Researcher: The target is a TfoX/Sxy family protein from Phaeodactylibacter sp., with this sequence: MEKNTTFANRENYLNYILGQLSELDNFTFRKMIGGIGFFRDELMFGAIIGGKLRFRASAACAEQCGTTSYLFDEWARQSCEVPENVIEDKAVLKSWAERSIALLERGKERA

The starting design is an 89-residue minibinder: NNNSSLSSKELSYELAEVRFALSGTYIKLREYAEEGGSESIVESQIESMRKLLKKYPKRGRKRLKKMVERMKGKPELRELAEEFEKLVN

Folding the sequences together gives this model.
Amino acid sequence: MEKNTTFANRENYLNYILGQLSELDNFTFRKMIGGIGFFRDELMFGAIIGGKLRFRASAACAEQCGTTSYLFDEWARQSCEVPENVIEDKAVLKSWAERSIALLERGKERA
Amino acid sequence: NNNSSLSSKELSYELAEVRFALSGTYIKLREYAEEGGSESIVESQIESMRKLLKKYPKRGRKRLKKMVERMKGKPELRELAEEFEKLVN
């Protein structure tokens, strides 16, 4: 009978996320130590970390998204886990990704 | 330094990857401590941290030390902290 491995499930999840991001233009992804990073140019706006999709978020939004007690570093605390109902809607997912990208681009311009 | 024009972009990637790797490991170790699981989960995270230290010896070591100190402050992570501390002395 069929056997699923952690490896196969991770590849399936990445492929699923890439399919759901099909309406977003001009991004790349890279395998990184610990997961997958999603980039617009040099700006990492999202990631698959610990098997879950997260997007960069404002401090207010990040505070609402979950406990920071099990998040270690600044990037993780400034990100939100993307809810399943958002992932399932390509247009809404694109909107969330573009908001995260715009947030990062605004910070780049100030720098 | 002579290398700084390209190194500022490379530094940005280094910082991102170091932060990313530590966050991924911390999440997995918290899940392991709270829910249990295979010891291969811990072994996988030790390997991830070894890769991090090999690729980024200075920044990786500094940040991993900070993660270890935070883990020592949580009773459920203390034994794991001792294992990971061996990576950074």
């Amino acid at each position: 009978m069929e056997k699923n491995t952690t490896f196969a499930n991770r590849e399936n999840y990445l492929n699923y996320i890439l399919g759901q991001l099909s309406e977003l233009d001009n991004f790349t992804f890279r395998k990184m130590i610990g997961g997958i990073g999603f980039f617009r140019d040099e700006l990492m706006f999202g990631a698959i970390i610990g098997g879950k999709l997260r997007f960069r978020a404002s401090a207010a939004c990040a505070e609402q998204c979950g406990t920071t007690s099990y998040l270690f570093d600044e990037w993780a605390r400034q990100s939100c886990e993307v809810p399943e109902n958002v992932i399932e809607d390509k247009a809404v997912l694109k909107s969330w990704a573009e908001r995260s990208i715009a947030l990062l681009e605004r910070g780049k311009e100030r720098a | 330094n002579n290398n700084s024009s390209l190194s500022s972009k490379e530094l940005s990637y280094e910082l991102a990857e170091v932060r990313f790797a530590l966050s991924g490991t911390y999440i997995k170790l918290r899940e392991y401590a709270e829910e249990g699981g295979s010891e291969s989960i811990v072994e996988s995270q030790i390997e991830s941290m070894r890769k991090l230290l090999k690729k980024y010896p200075k920044r990786g070591r500094k940040r991993l030390k900070k993660m270890v100190e935070r883990m020592k402050g949580k009773p459920e992570l203390r034994e794991l902290a001792e294992e990971f501390e061996k990576l950074v002395n």

Where does it sit on the target?

Modeller: Mostly its first helix lies across the target's strand residues M32, F39, M44, A47 and I49 and two loops, one around I33 and one from Y70 to D73. Binder helix 2 adds L52 against target I33, and helix 3 adds M67 and R70 against target F72. All structures and binding effects here are computed predictions, not laboratory measurements.

Researcher: Each mutant is compared with its parent, the best design so far. What happens with E17I/F20A/E31Y/K51V?

Modeller: Binder E17 lies against target M32 and I33 and hydrogen-bonds to the I33 backbone. Binder F20 covers target M32 through I36, plus M44, A47 and I49, while E31 and K51 graze target G50 and I33, respectively. Predicted binding is greatly reduced, and the mutant cannot be placed reliably. Losing a hydrogen bond and much hydrophobic cover could explain this, though the four effects are not separated.

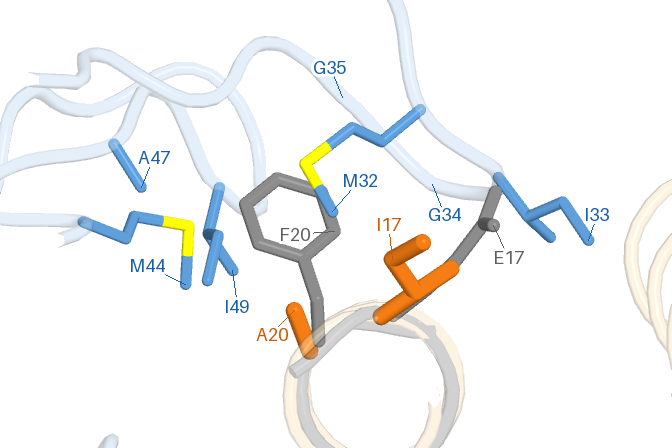
F20A and E17I, laid onto the parent's pose near target M32, I33, M44 and I49, with old side chains gray, new ones orange and target residues blue. These views use one predicted model apiece and draw its polar contacts as dashes; the discussion ignores those that don't recur across predictions.

Researcher: What about A21G?

Modeller: Binder A21, in helix 1, rests on target I33. The mutant comes out behind in the prediction. Glycine only brushes that isoleucine, so the missing methyl group probably costs some packing in this pose.

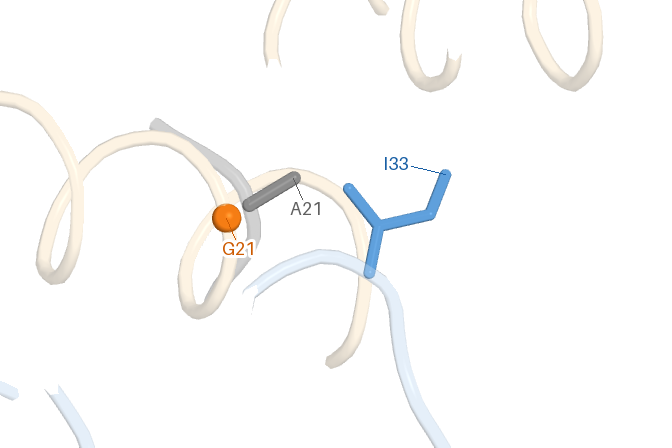
A21G beside target I33.

Researcher: And L15R/A21G/Y26K/K74H?

Modeller: Binder L15 has no lasting target contact, A21 meets target I33, Y26 lies along target Y70, L71 and F72, and the binder's loop residue K74 skims target S69. Predicted binding is improved, and this becomes the parent.

The pose shifts. Binder K26 meets target L71 and D73 and hydrogen-bonds to the F72 backbone, while binder H74 bonds to the backbone of target Y70. Binder R15 stays free, and G21 sits lightly by target I33 and G34. Binder L77 gains target Y70 and L71, though M67 leaves target F72. Lysine plausibly suits the acidic D73, but this mutant alone cannot assign credit. A21G, unfavorable by itself, is either offset or better suited to the new pose.

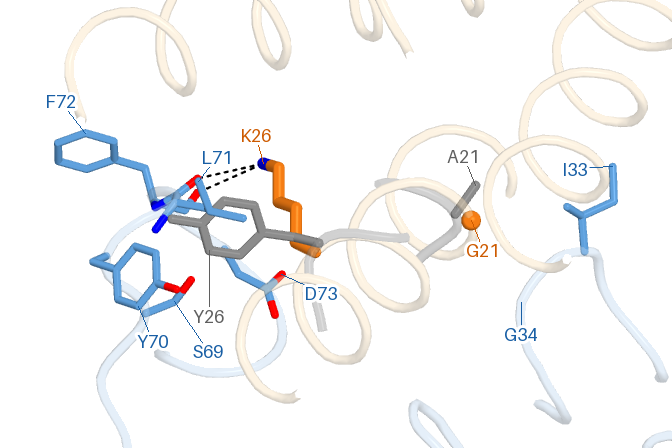
Y26K and A21G with target I33, G34 and the S69 to D73 stretch.

Researcher: How does I27W/A33V/S38G/R70Y fare?

Modeller: Binder I27 contacts target I49 and G50, and binder R70 leans on target F72. A33 and S38 make only glancing contact with target Y70 and E2. The mutant underperforms in silico. Binder W27 now faces target R54, F72 and A76, and the new tyrosine lies against target Y70 and bonds to its backbone. Binder H74 loses its own bond there, and K28 and K55 lose packing against target G50 and I33. The new aromatic contacts apparently fail to repay those losses.

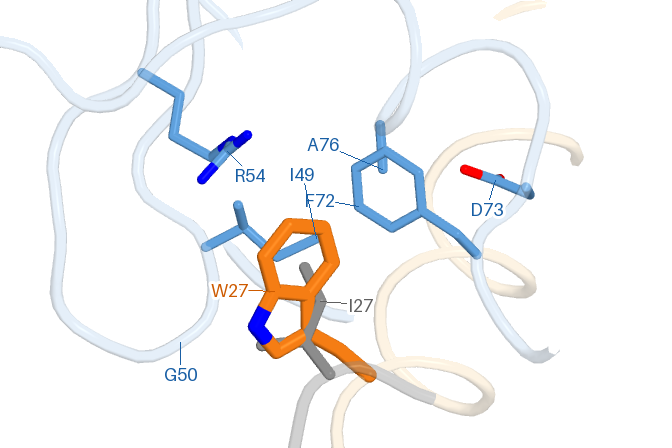
I27W among target I49, G50, R54, F72 and A76.

Researcher: What does G24L/K26Y/E31Q/R63K do?

Modeller: Binder K26 holds the target's L71 to D73 stretch. The others touch lightly: G24 at target G34 and I49, E31 at target G50, and R63 at target E74. The result is a large predicted loss. Binder L24 fills in against target G34 and I49, but Y26 turns to target Y70 and F72, the pose shifts, and binder I27 comes off target I49. Removing the lysine is one possible cause among the four.

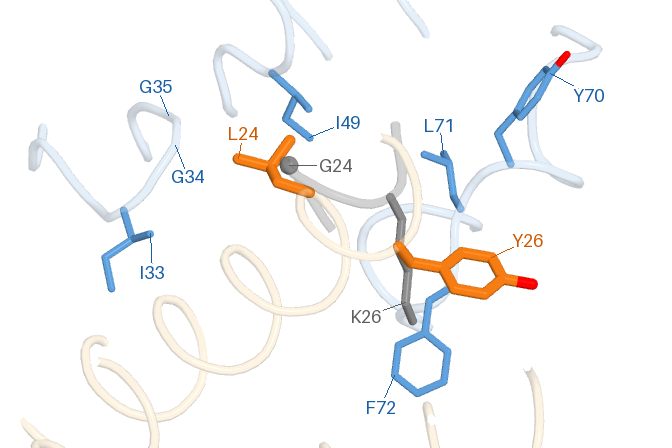
K26Y and G24L with target G34, I49, Y70 and F72.

Researcher: What about G24N?

Modeller: Binder G24, in helix 1, has no side chain to offer nearby target G34 and I49. This mutant is expected to be a stronger binder and becomes the parent. Asparagine nestles against both and hydrogen-bonds to the backbone of target G50, although binder F20 loses contact with target G34. A compact amide probably fills the gap while satisfying an exposed backbone group.

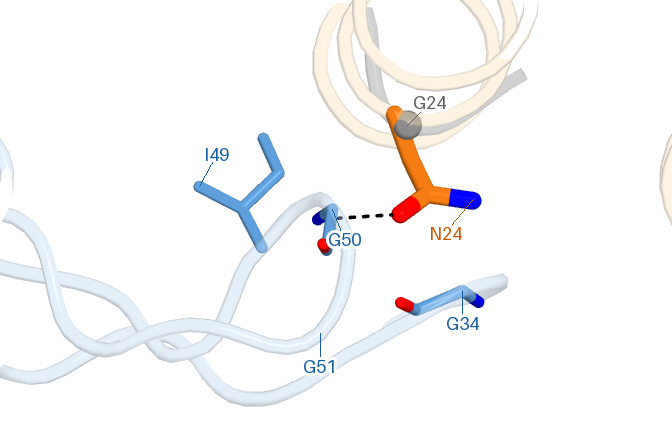
G24N beside target G34, I49 and G50.

Researcher: And R19Q?

Modeller: Binder R19, in helix 1, has no consistent partner on the target. Predicted binding is essentially unchanged, so the parent stays. Glutamine just reaches target E74 and W75, seemingly too lightly to matter.

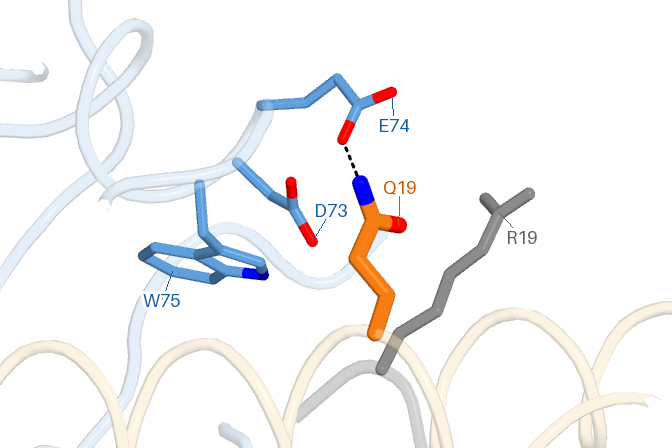
R19Q near target D73, E74 and W75.

Researcher: What comes of S23N/N24F/E34I/M71R?

Modeller: Binder S23 hydrogen-bonds to target D73, and N24 to the backbone of target G50. Binder E34 rests on target Y70, and M71 grazes target L71. The mutant falls far behind in the prediction, with no dependable binding arrangement. Enlarging two small hydrogen-bonding residues may crowd the interface, but no single substitution can be blamed.

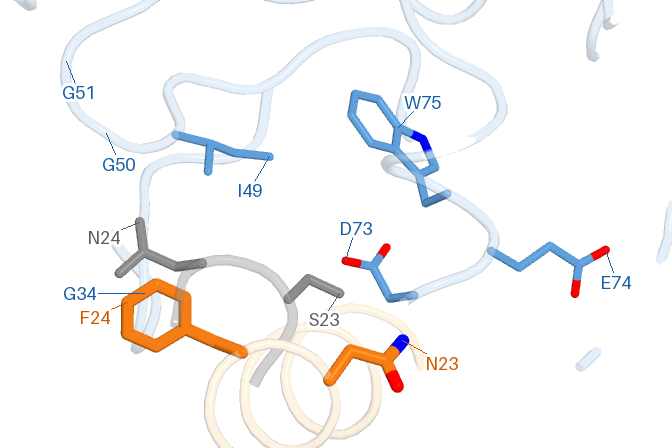
N24F and S23N with target G34, I49, G50 and D73.

Researcher: What about K26Y by itself?

Modeller: In this parent, binder K26 lies against target L71 and D73 and forms a salt bridge with the aspartate. Restoring tyrosine sharply reduces predicted binding. The ring settles on target Y70 and F72, the pose shifts, and binder N24 and I27 both lose target I49. This isolates position 26 and suggests that the lysine's pairing helps hold helix 1 where its neighbors fit.

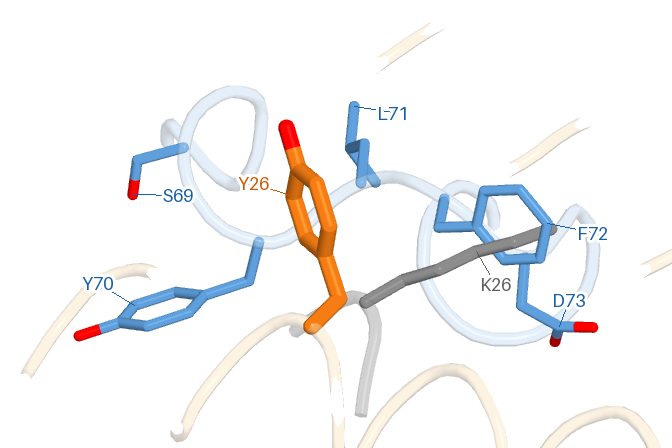
K26Y beside target Y70, L71, F72 and D73.

Researcher: How does E34K compare?

Modeller: Binder E34, toward the end of helix 1, contacts target Y70. The prediction is about level with the parent, which is retained. Lysine keeps no regular target contact, so that interaction appears dispensable.

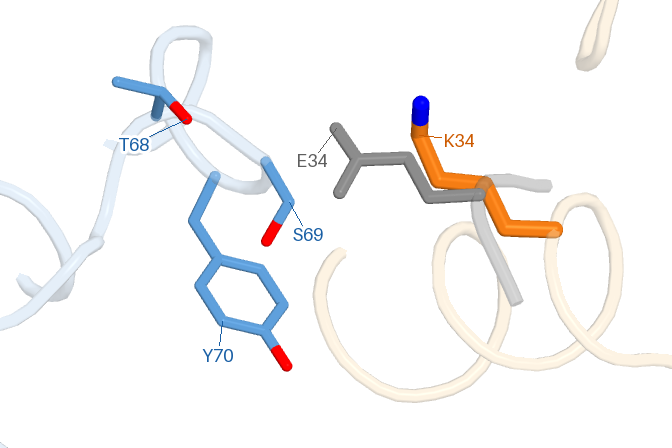
E34K near target T68, S69 and Y70.

Researcher: And E34D?

Modeller: This shortens the same binder side chain beside target Y70 while keeping its charge. There is no clear predicted gain or loss, and E34 stays. Aspartate scarcely reaches the tyrosine. Neither length nor charge seems to matter much here.

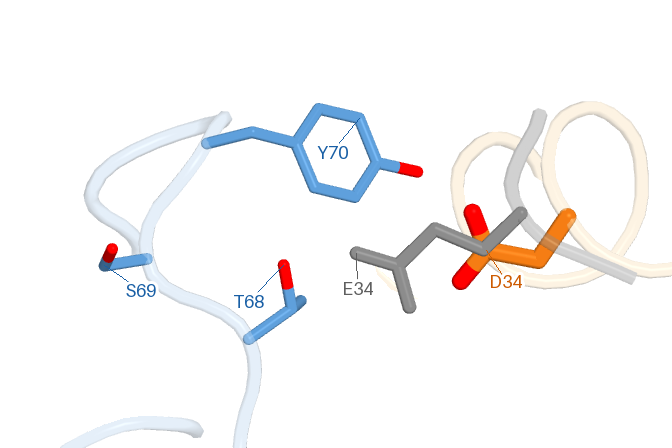
E34D near target T68, S69 and Y70.

Researcher: What happens with F20V?

Modeller: Binder F20, midway along helix 1, covers target M32, G35, I36, M44, A47 and I49. The mutant outperforms in silico and becomes the parent. Valine gives up target I36 and A47, keeps the rest and adds G34. Binder S12 now meets target E42, and Y13 gains packing against target F39 and a hydrogen bond to the D41 backbone, though binder K28 leaves target G50. A smaller hydrophobic group may let the early part of the helix settle closer. Smaller need not always help: alanine appears only in the earlier four-substitution mutant with its large predicted loss.

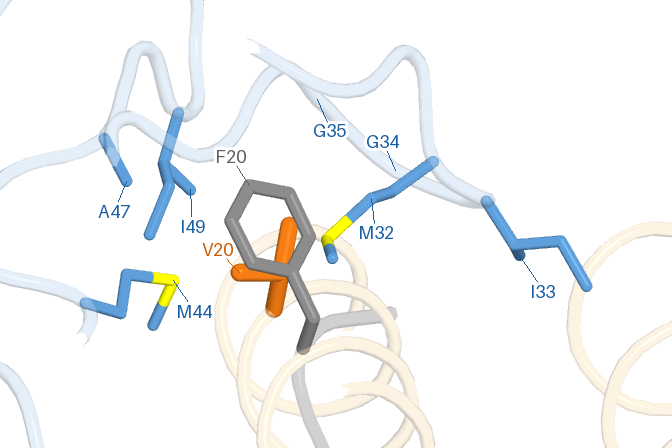
F20V against target M32, G34, G35, M44 and I49.

Researcher: What about E17K?

Modeller: Binder E17 lies across target M32 and I33, hydrogen-bonded to the latter's backbone. The mutant is expected to be a much weaker binder, and its position on the target is unresolved. Glutamate can accept a hydrogen bond from a backbone NH, whereas lysine's side chain cannot, so an anchor is probably lost.

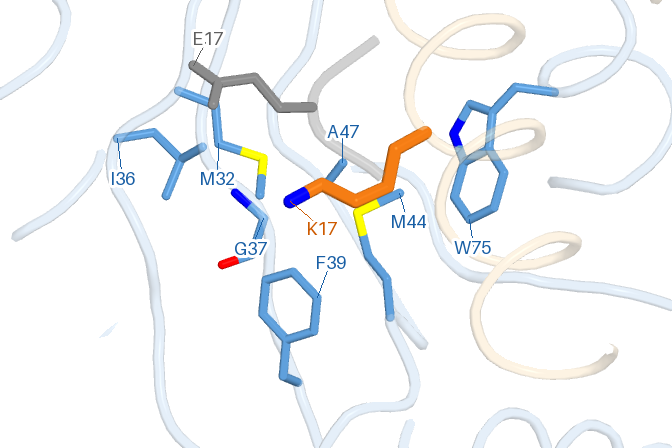
E17K, laid onto the parent's pose, with target M32, I36, F39 and M44.

Researcher: How does K55N do?

Modeller: Binder K55, in helix 2, makes only faint contact with target I33. Predicted binding is reduced. Asparagine touches that residue just as faintly, so the contacts do not explain the loss.

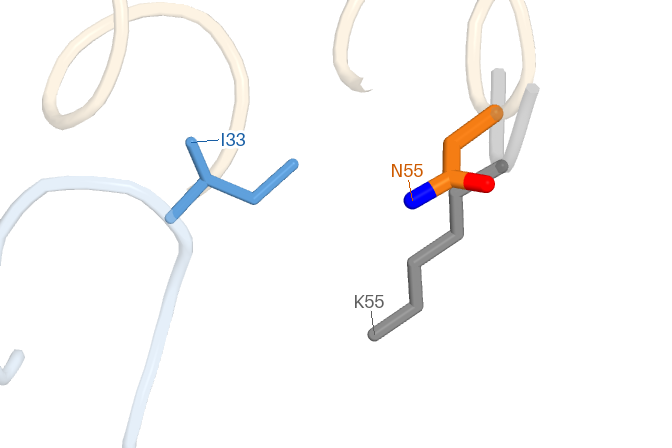
K55N near target I33.

Researcher: And A16I?

Modeller: Binder A16, in helix 1, tucks against target F39 and M44. The mutant underperforms by a wide margin in silico. Isoleucine keeps both partners and adds target M32, but binder S12 loses target E42, and Y13 loses its bond to target D41. Both contacts arrived with F20V, so the extra bulk may prop this part of the helix away again.

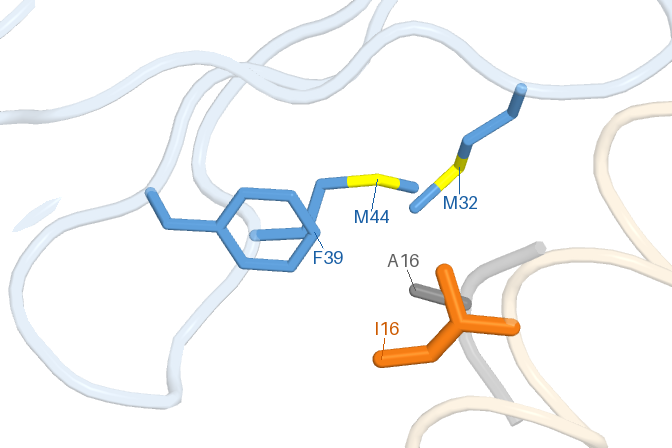
A16I against target M32, F39 and M44.

Researcher: What does E17I do alone?

Modeller: It replaces the binder glutamate that touches target M32 and bonds to the I33 backbone. The predicted loss is large, and no trustworthy pose emerges. Isoleucine offers hydrophobic surface but no side-chain acceptor, which, as with lysine, points to the hydrogen bond. This substitution could also have been enough to account for the result of E17I/F20A/E31Y/K51V.

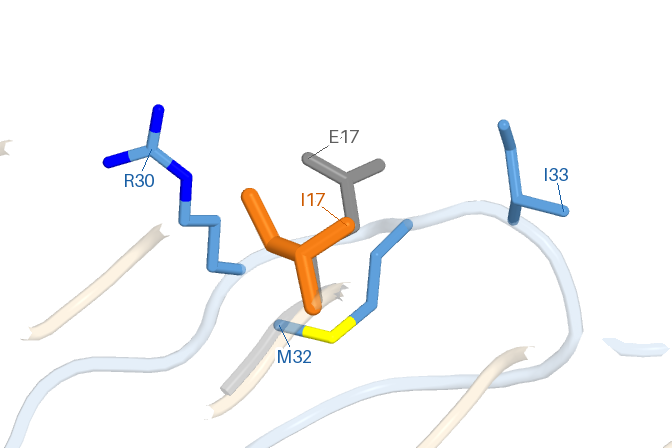
E17I with target R30, M32 and I33.

Researcher: What about N3S?

Modeller: Binder N3 sits in the N-terminal loop without a stable target contact. Predicted binding stays about the same, and the parent is kept. Serine finds no partner either, as seems natural away from the interface.

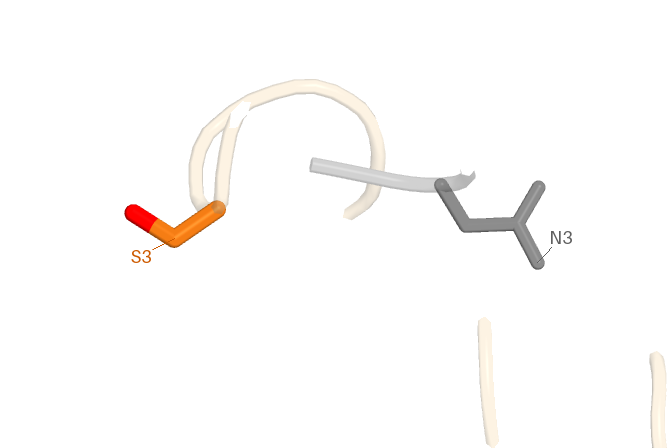
N3S, with the parent laid onto the new pose and no target residue close enough to draw.

Researcher: How does R19Q behave in the parent carrying V20?

Modeller: Here binder R19 rests against target W75. The two designs come out roughly even in the prediction, so arginine remains. Glutamine keeps that contact and adds a hydrogen bond to target D73. A surface bond may gain little when it merely replaces bonds to water.

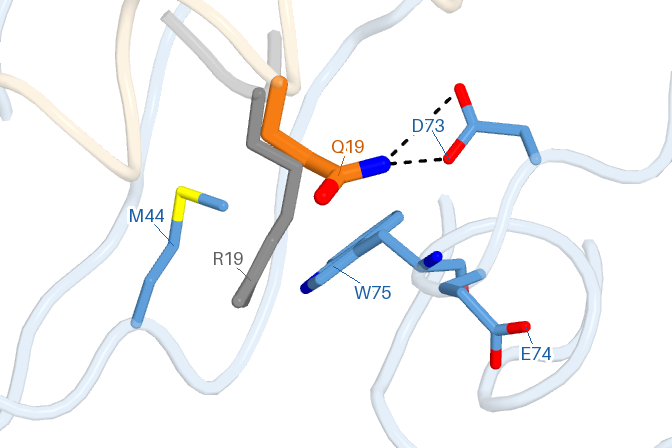
R19Q with target M44, D73, E74 and W75.

Researcher: And G60S?

Modeller: Binder G60, in helix 3, has no persistent contact with the target. The substitution is about neutral in silico and is not carried forward. Serine also stays clear of the target, and a new contact between binder K51 and target I33 brings no evident benefit.

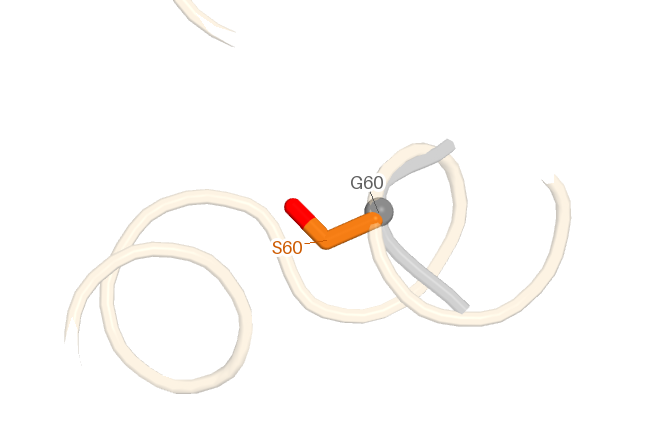
G60S, with no target residue close enough to draw.

Researcher: Which design is best overall?

Modeller: The one carrying L15R/F20V/A21G/G24N/Y26K/K74H. It is predicted to bind far better than the starting design, with a confidently modelled interface. Its sequence is: NNNSSLSSKELSYERAEVRVGLSNTKIKLREYAEEGGSESIVESQIESMRKLLKKYPKRGRKRLKKMVERMKGHPELRELAEEFEKLVN

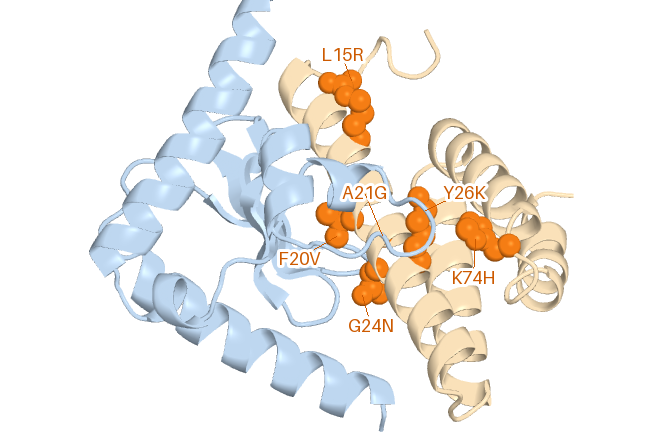
The final complex, with the target pale blue, the binder pale orange and side chains that differ from the start as orange spheres.

Researcher: What does this target want from a binder?

Modeller: The predictions favor a helix with compact side chains over the hydrophobic strands and polar anchors at the loops. Binder A16 and V20 suit the target's M32, F39, M44 and I49 surface. The best-supported anchors are binder E17, bonding to the backbone of target I33, N24, bonding to the backbone of target G50, and K26, placing a positive charge beside target D73.

Other modelled contacts have no isolated evidence in their favor. Binder Y13, G21 and S23 hydrogen-bond to target D41, I33 and D73, respectively. Binder R63, K66 and R70 form salt bridges with target E74, and binder H74 and L77 cover target F72 and L71.

The predictions disfavor lysine or isoleucine at binder position 17, isoleucine's bulk at 16, tyrosine at 26 and, less strongly, asparagine at 55. Binder positions 3, 19, 34 and 60 tolerate the substitutions tried. Above all, the predictions favor keeping the whole helix seated over adding a local contact that displaces its neighbors.